Side-chain replacements in a minibinder against a FAS1 domain-containing protein

The target is a FAS1 domain-containing protein, and the chain shown may be only one domain of it.

Target sequence: MNANRRTVLRGVGAGTATLLGGVGAAAAKPPSQGDTIVDVAVAADGFDVLVAAVQEVGLVDTLSGNRQLTVFAPTDEAFDAAGITADNVGDVDDEFLTDVLTYHVVPGRRKANSIVNADSVPTLNGATVDVDGTVLNDGQAEIVETNLEASNGVIHVIDGVLLP

The site combines a nonpolar patch (target A82, I84, V92, F96, V100, V161 and L163) with an acidic rim (E56, D80, D91, D93, D94 and D159). The binder is an 80-residue miniprotein that meets it with two helices and the loop between them.

Starting binder: QEEERRRRRIIRRIIRKIRRFGRFMFRQFQVAVIFFMFQKPDVSPEELEEQMKEIMQHMRDLFNQFIEELLKDIEELEEQ

Computed backbone of the complex, before any changes:
Amino acid sequence: MNANRRTVLRGVGAGTATLLGGVGAAAAKPPSQGDTIVDVAVAADGFDVLVAAVQEVGLVDTLSGNRQLTVFAPTDEAFDAAGITADNVGDVDDEFLTDVLTYHVVPGRRKANSIVNADSVPTLNGATVDVDGTVLNDGQAEIVETNLEASNGVIHVIDGVLLP
Amino acid sequence: QEEERRRRRIIRRIIRKIRRFGRFMFRQFQVAVIFFMFQKPDVSPEELEEQMKEIMQHMRDLFNQFIEELLKDIEELEEQ
């Protein structure tokens, strides 16, 4: 069976194999979905605003690369509580939105242990996020789900939007 | 004494919920206002007014939802 997909793809053109599940790569198949931070956020319900914001300012490539990153991902509910939706996030100034989004991104693959044991973490924005256990920036947000793993990093779900 | 201790626990739970909700609402208001201040320059005054109304309605909806849940705790406090 194809329990081991050392390839990516899925099953493909069948040739004489009917189920290897081999992924046998179907003809130059693109990289699999669900692997990068962006893929994980898109596949999970509840991050539509975050994905729209990332697309708006052109950060998809940054978050889809092979550099290991950690993302504090606000839920749609966290954004909606502040009146920010996928429909209106594009009305926000692009440079400001980029500053906010890069403030949610930490270099490296920092799993929950690494985060909760730190006093602060650096971000791609250049500013730091203060950490006290699961509480970020003195209660600006709290981590509510940890260690959503992706090929290029990890996502920690938070219940608020971080502002530098 | 047991009944009084139970009522004090419920009251402390209510007070903690109110404090937590207050921090949550302040946090949401802060984010909303800051995002509102950093809108693109081509957003018209009418669009800005509409956004402000939506933000205020959203805050009102969150408050009403919180009050509805808090009333359940108050009902528990009044049970004998």

No binder described here has been made or assayed, so all structures and outcomes are computed. Every replacement is in the binder, and each mutant is compared with the parent sequence, meaning the best design up to that point.

Mutant 1. What F38H does to predicted binding is strengthen it. Both the old and the new loop residue form a backbone-to-backbone hydrogen bond with target D93 and rest against target F96, so the contacts do not explain the gain. A more polar ring may suit this acidic edge. F38H enters the parent sequence.

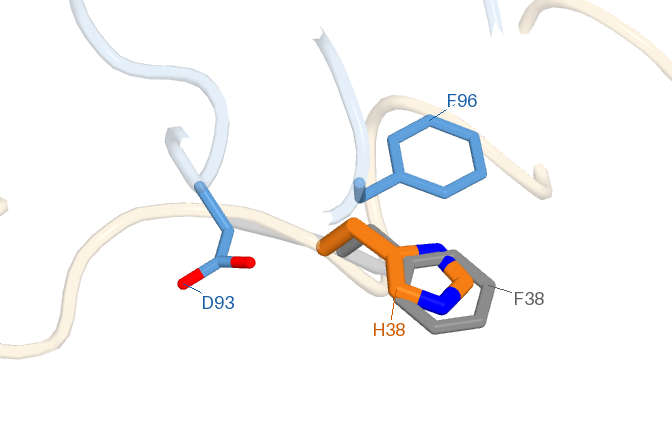
F38H beside target D93 and F96, with the old side chain gray, the new one orange and target residues blue. Throughout, dashed lines are the polar contacts of just the one model drawn; the text follows the consensus of the predictions, so the two can differ.

Mutant 2. K40Q has a predicted consequence for complex formation: a loss. In the binder loop, K40 forms salt bridges with target E56 and D94 and a hydrogen bond to the target G90 backbone. Glutamine gives these up for hydrogen bonds to target D94 and the V92 backbone. A neutral amide is probably a poor substitute for a positive charge between two carboxylates, and K40 stays.

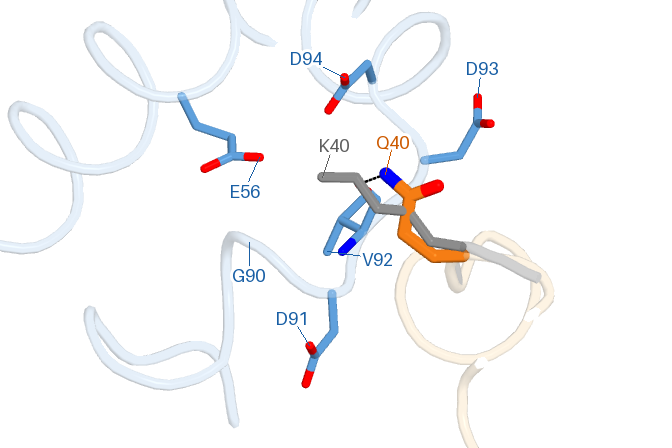
K40Q with target E56, G90, D91 and D94.

Mutant 3. Predicted binding with H38V worsens sharply. No reliable complex is modelled, so valine's contacts are unknown. Short and branched near the backbone, it may cover target F96 poorly or disturb the loop's hydrogen bond to target D93. H38 is retained.

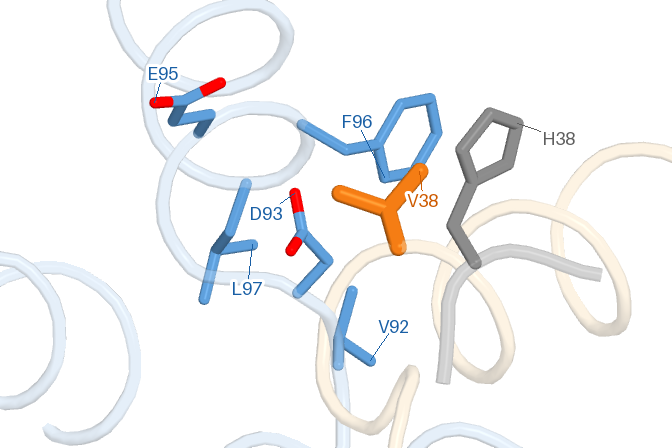
H38V overlaid on the parent's pose, near target D93 and F96.

Mutant 4. For the R27L/Q28R variant, modelled binding to the target improves. In the first helix, L27 keeps the arginine's packing against target G139 and Q140 but loses its hydrogen bond to the D138 backbone. Position 28 exchanges contact with target A81 for a salt bridge to target D159. That charge pair is a plausible source of the gain, although neither replacement is tested alone and nearby contacts also shift. Both are carried forward.

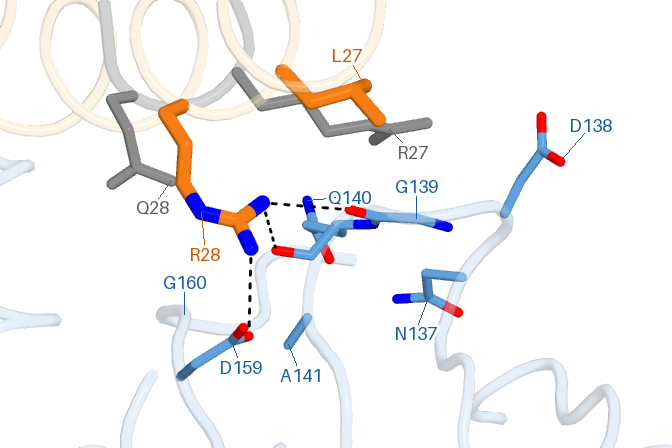
R27L and Q28R with target D138, G139, Q140 and D159.

Mutant 5. For the E54R/I55V variant, the interface is predicted to bind better. In the second helix, E54 only grazes target N88, whereas R54 lies along target D80, G83 and T85 and forms a salt bridge with D80. The smaller V55 keeps contact with target A82 but loses G83. Reversing the charge near an aspartate probably helps, though the two effects cannot be separated. Both join the parent sequence.

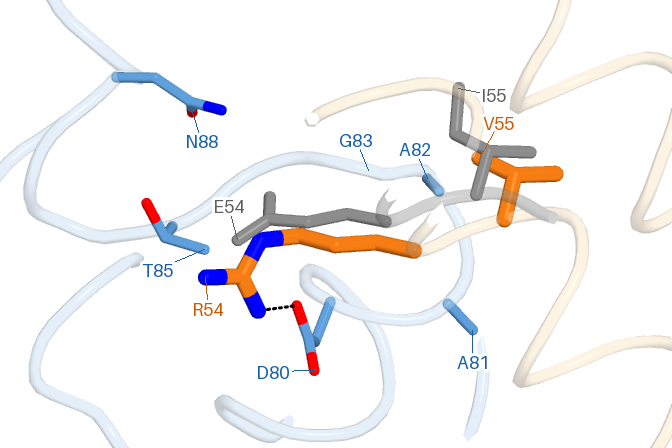
E54R and I55V with target D80, A82, G83 and T85.

Mutant 6. What K40H and V43E do to predicted binding is weaken it severely, leaving no dependable pose. Histidine is shorter than lysine and mostly neutral, so it is unlikely to preserve the salt bridges to target E56 and D94. Glutamate adds a negative charge where V43 touches target D91. Either could be responsible, and neither is kept.

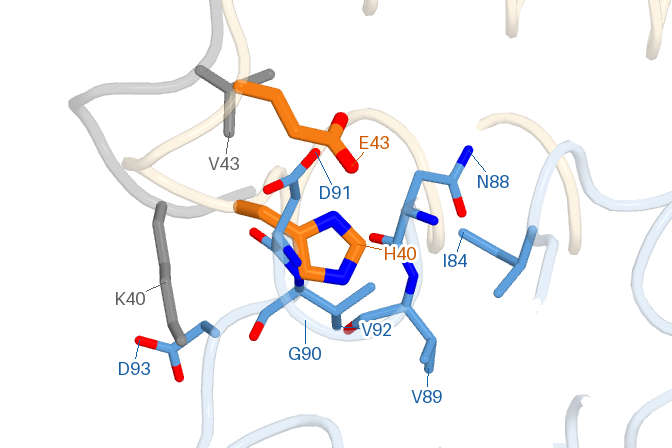
K40H and V43E overlaid on the parent's pose, near target G90, D91 and V92.

Mutant 7. V31T with H38R makes essentially no difference to predicted complex formation. In the first helix, V31 touches target Q140, V161 and L163, while the more polar threonine retains only L163. R38 preserves the histidine's contacts and adds a salt bridge to target D93. A loss and a gain may cancel, or both may be minor. The parent sequence is unchanged.

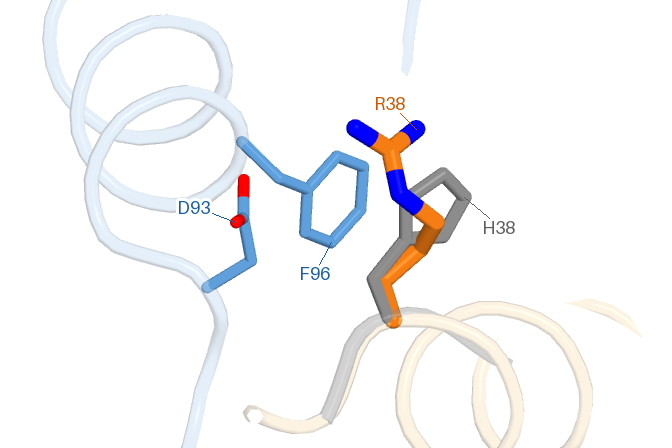
H38R with target D93 and F96.

Mutant 8. Predicted binding with A32R and I34V worsens greatly. The first-helix contacts do little to explain this: position 32 still meets target A82, position 34 still meets target F96 and L163, and only the contact of binder Q51 with target G83 disappears. Arginine may crowd a space suited to alanine, or valine may cover the nonpolar patch less fully. Both are discarded.

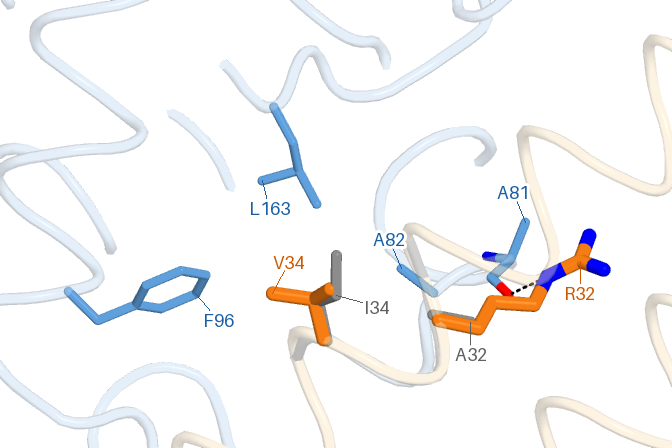
A32R and I34V with target A82, F96 and L163.

Mutant 9. For the I34R/E69D variant, binding to the target is expected to improve. R34 lies against target F96 and L163, as isoleucine does, presumably through its hydrocarbon stem. Position 69, in the second helix, has no lasting target contact in either form. Binder R23 loses a hydrogen bond to the target D138 backbone, and binder K40 loses contact with target D93. The contacts leave the gain unexplained, though added positive charge may suit this acidic surface. Both replacements are adopted.

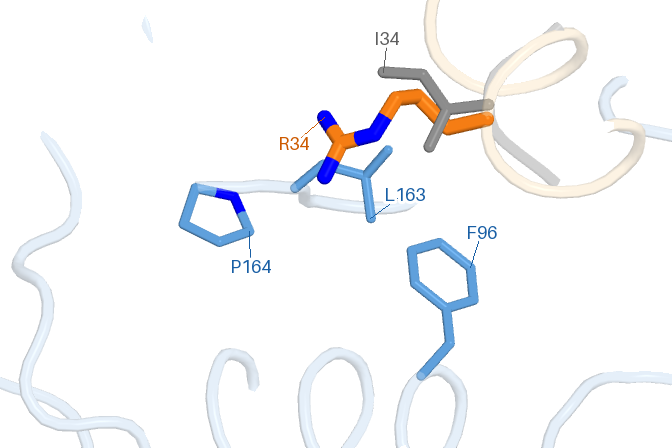
I34R with target F96, L163 and P164.

Mutant 10. For the R28G/E47D variant, the modelled interface binds worse. In the parent sequence, R28 forms the salt bridge to target D159 and hydrogen bonds to the backbones of target G139, Q140 and D159. Glycine keeps none of these and may also loosen the helix. D47, in the second helix, remains a negative charge near target D91, as E47 is. Losing the arginine is the likelier cause, and both replacements are dropped.

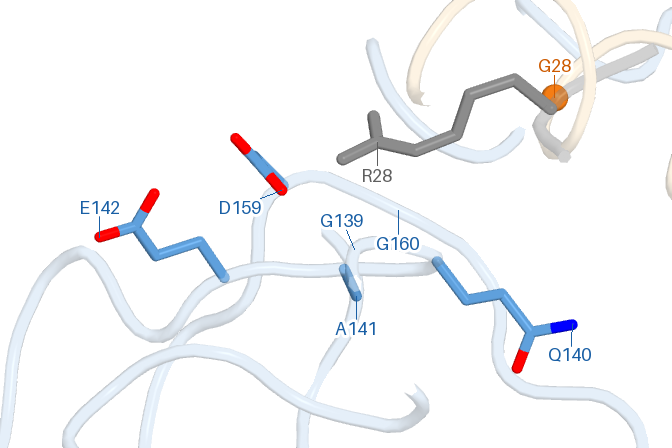
R28G with target G139, Q140 and D159.

Mutant 11. What F35Q does to predicted binding is weaken it drastically. F35 projects from the first helix into the nonpolar patch, touching target A82, I84, V92, F96, V100 and V161. With glutamine the binder adopts a different pose, in which Q35 meets target G160 and V161 and hydrogen bonds to the V161 backbone. The large hydrophobic ring evidently anchors the original arrangement, and it is retained.

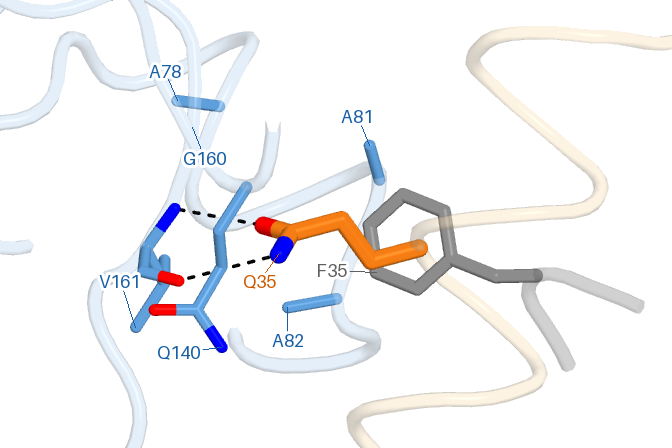
F35Q near target A82, G160 and V161, with the old binder overlaid on the new pose.

Mutant 12. K40N with H58N brings a large predicted loss in complex formation, and no trustworthy pose emerges. N40 lacks the charge and reach that lysine brings to target E56 and D94. In the second helix, H58 hydrogen bonds to target D80 and rests against D80 and A81, contacts that asparagine may not reproduce. The damage cannot be apportioned, and the parent sequence stands.

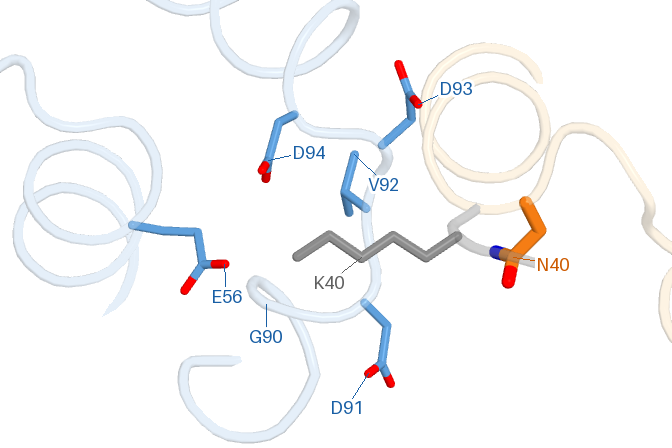
K40N overlaid on the parent's pose, near target E56, D91 and D94.

Mutant 13. Predicted binding with F35H and Q51H falls steeply, with no credible complex modelled. H35 is still a ring, but a smaller, polar one that is probably ill suited to the patch around target F96 and V100. This agrees with F35Q, although changing Q51, which touches target G83 from the second helix, may contribute. Neither replacement is kept.

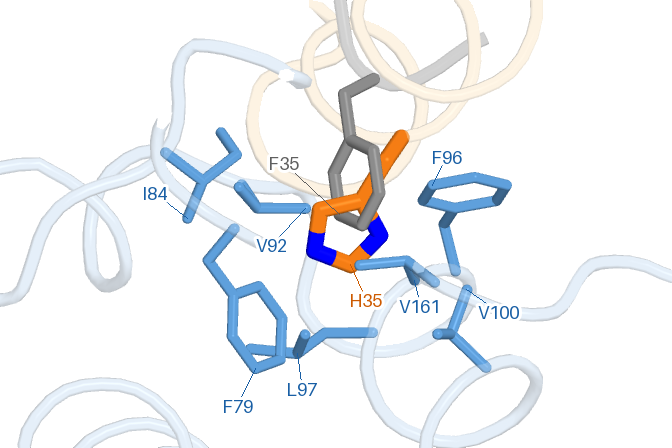
F35H overlaid on the parent's pose, near target I84, V92, F96 and V100.

Mutant 14. For the A32W/Q51S variant, computed binding to the target deteriorates. Despite its bulk, W32 touches only target A82, as alanine does. S51 exchanges packing against target G83 for a hydrogen bond to its backbone. Binder R23 and K40 regain their contacts with target D138 and D93, respectively, but binder R54 loses its packing against target D80, G83 and T85. Either replacement may unsettle the second helix, and neither is adopted.

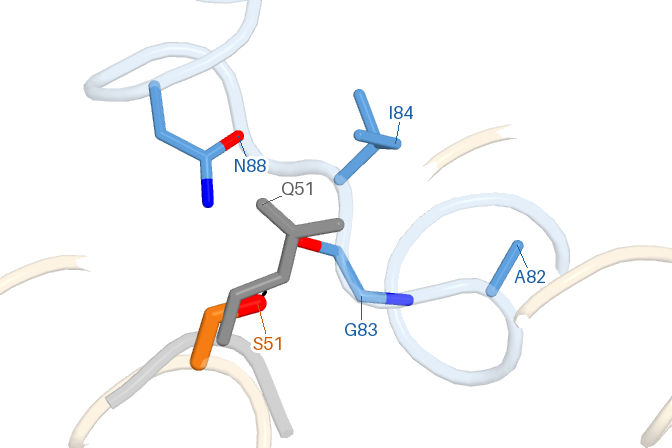
Q51S with target A82, G83 and I84.

Mutant 15. For the R28Y/R34S variant, the interface is predicted to bind far worse, and its geometry cannot be modelled reliably. Tyrosine cannot form the salt bridge to target D159, and serine is probably too short to cover target F96 and L163. Two positive charges are also removed at once. The individual effects are unresolved, and both arginines stay.

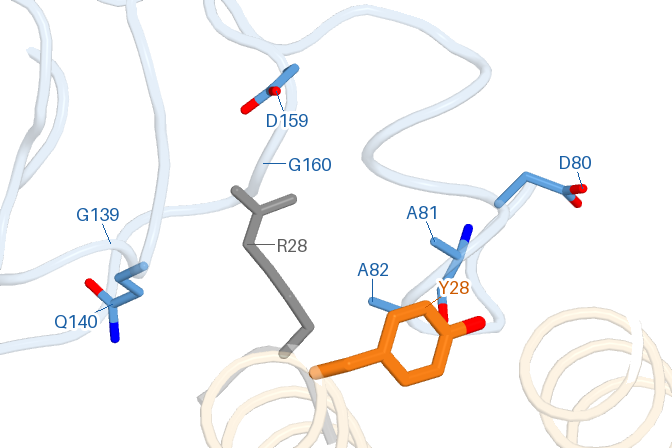
R28Y overlaid on the parent's pose, near target G139, Q140 and D159.

The best design overall is mutant 9, which carries R27L, Q28R, I34R, F38H, E54R, I55V and E69D. Its interface is modelled with confidence, and it is predicted to bind far better than the starting binder.

Final binder: QEEERRRRRIIRRIIRKIRRFGRFMFLRFQVAVRFFMHQKPDVSPEELEEQMKRVMQHMRDLFNQFIEDLLKDIEELEEQ

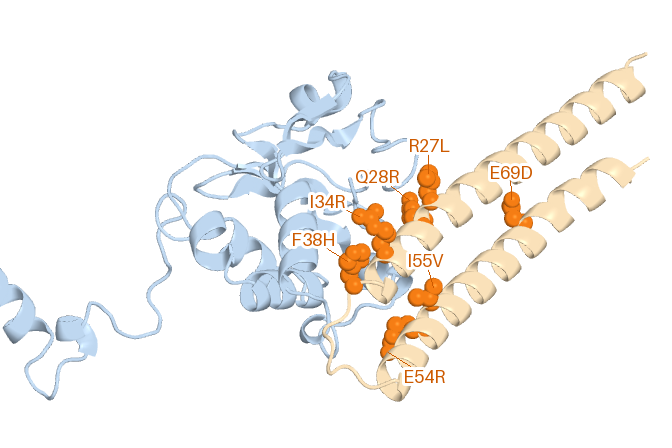
The final complex, with the target pale blue, the binder pale orange and side chains that differ from the start as orange spheres.

For this target, the predictions favor a hydrophobic anchor ringed by positive charge. Binder position 35 calls for a large nonpolar ring in the patch around target F96 and V100, and position 40 for a long cation reaching target E56 and D94. At position 38, histidine is preferred to phenylalanine, and arginine appears tolerated. On the less direct evidence of paired replacements, the predictions also favor arginine at 28 facing target D159, arginine at 54 facing target D80, and a side chain at 34 long enough to lie across target F96 and L163. Binder L27, V31, A32, Q51, V55 and H58 fill out the interface, though none is tested alone.

The clearest choices to avoid are a polar residue at 35, a neutral one at 40 and valine at 38. Bulk at 32, an acid at 43 and removal of R28 are also suspect, since they appear only in double mutants with weaker predicted binding.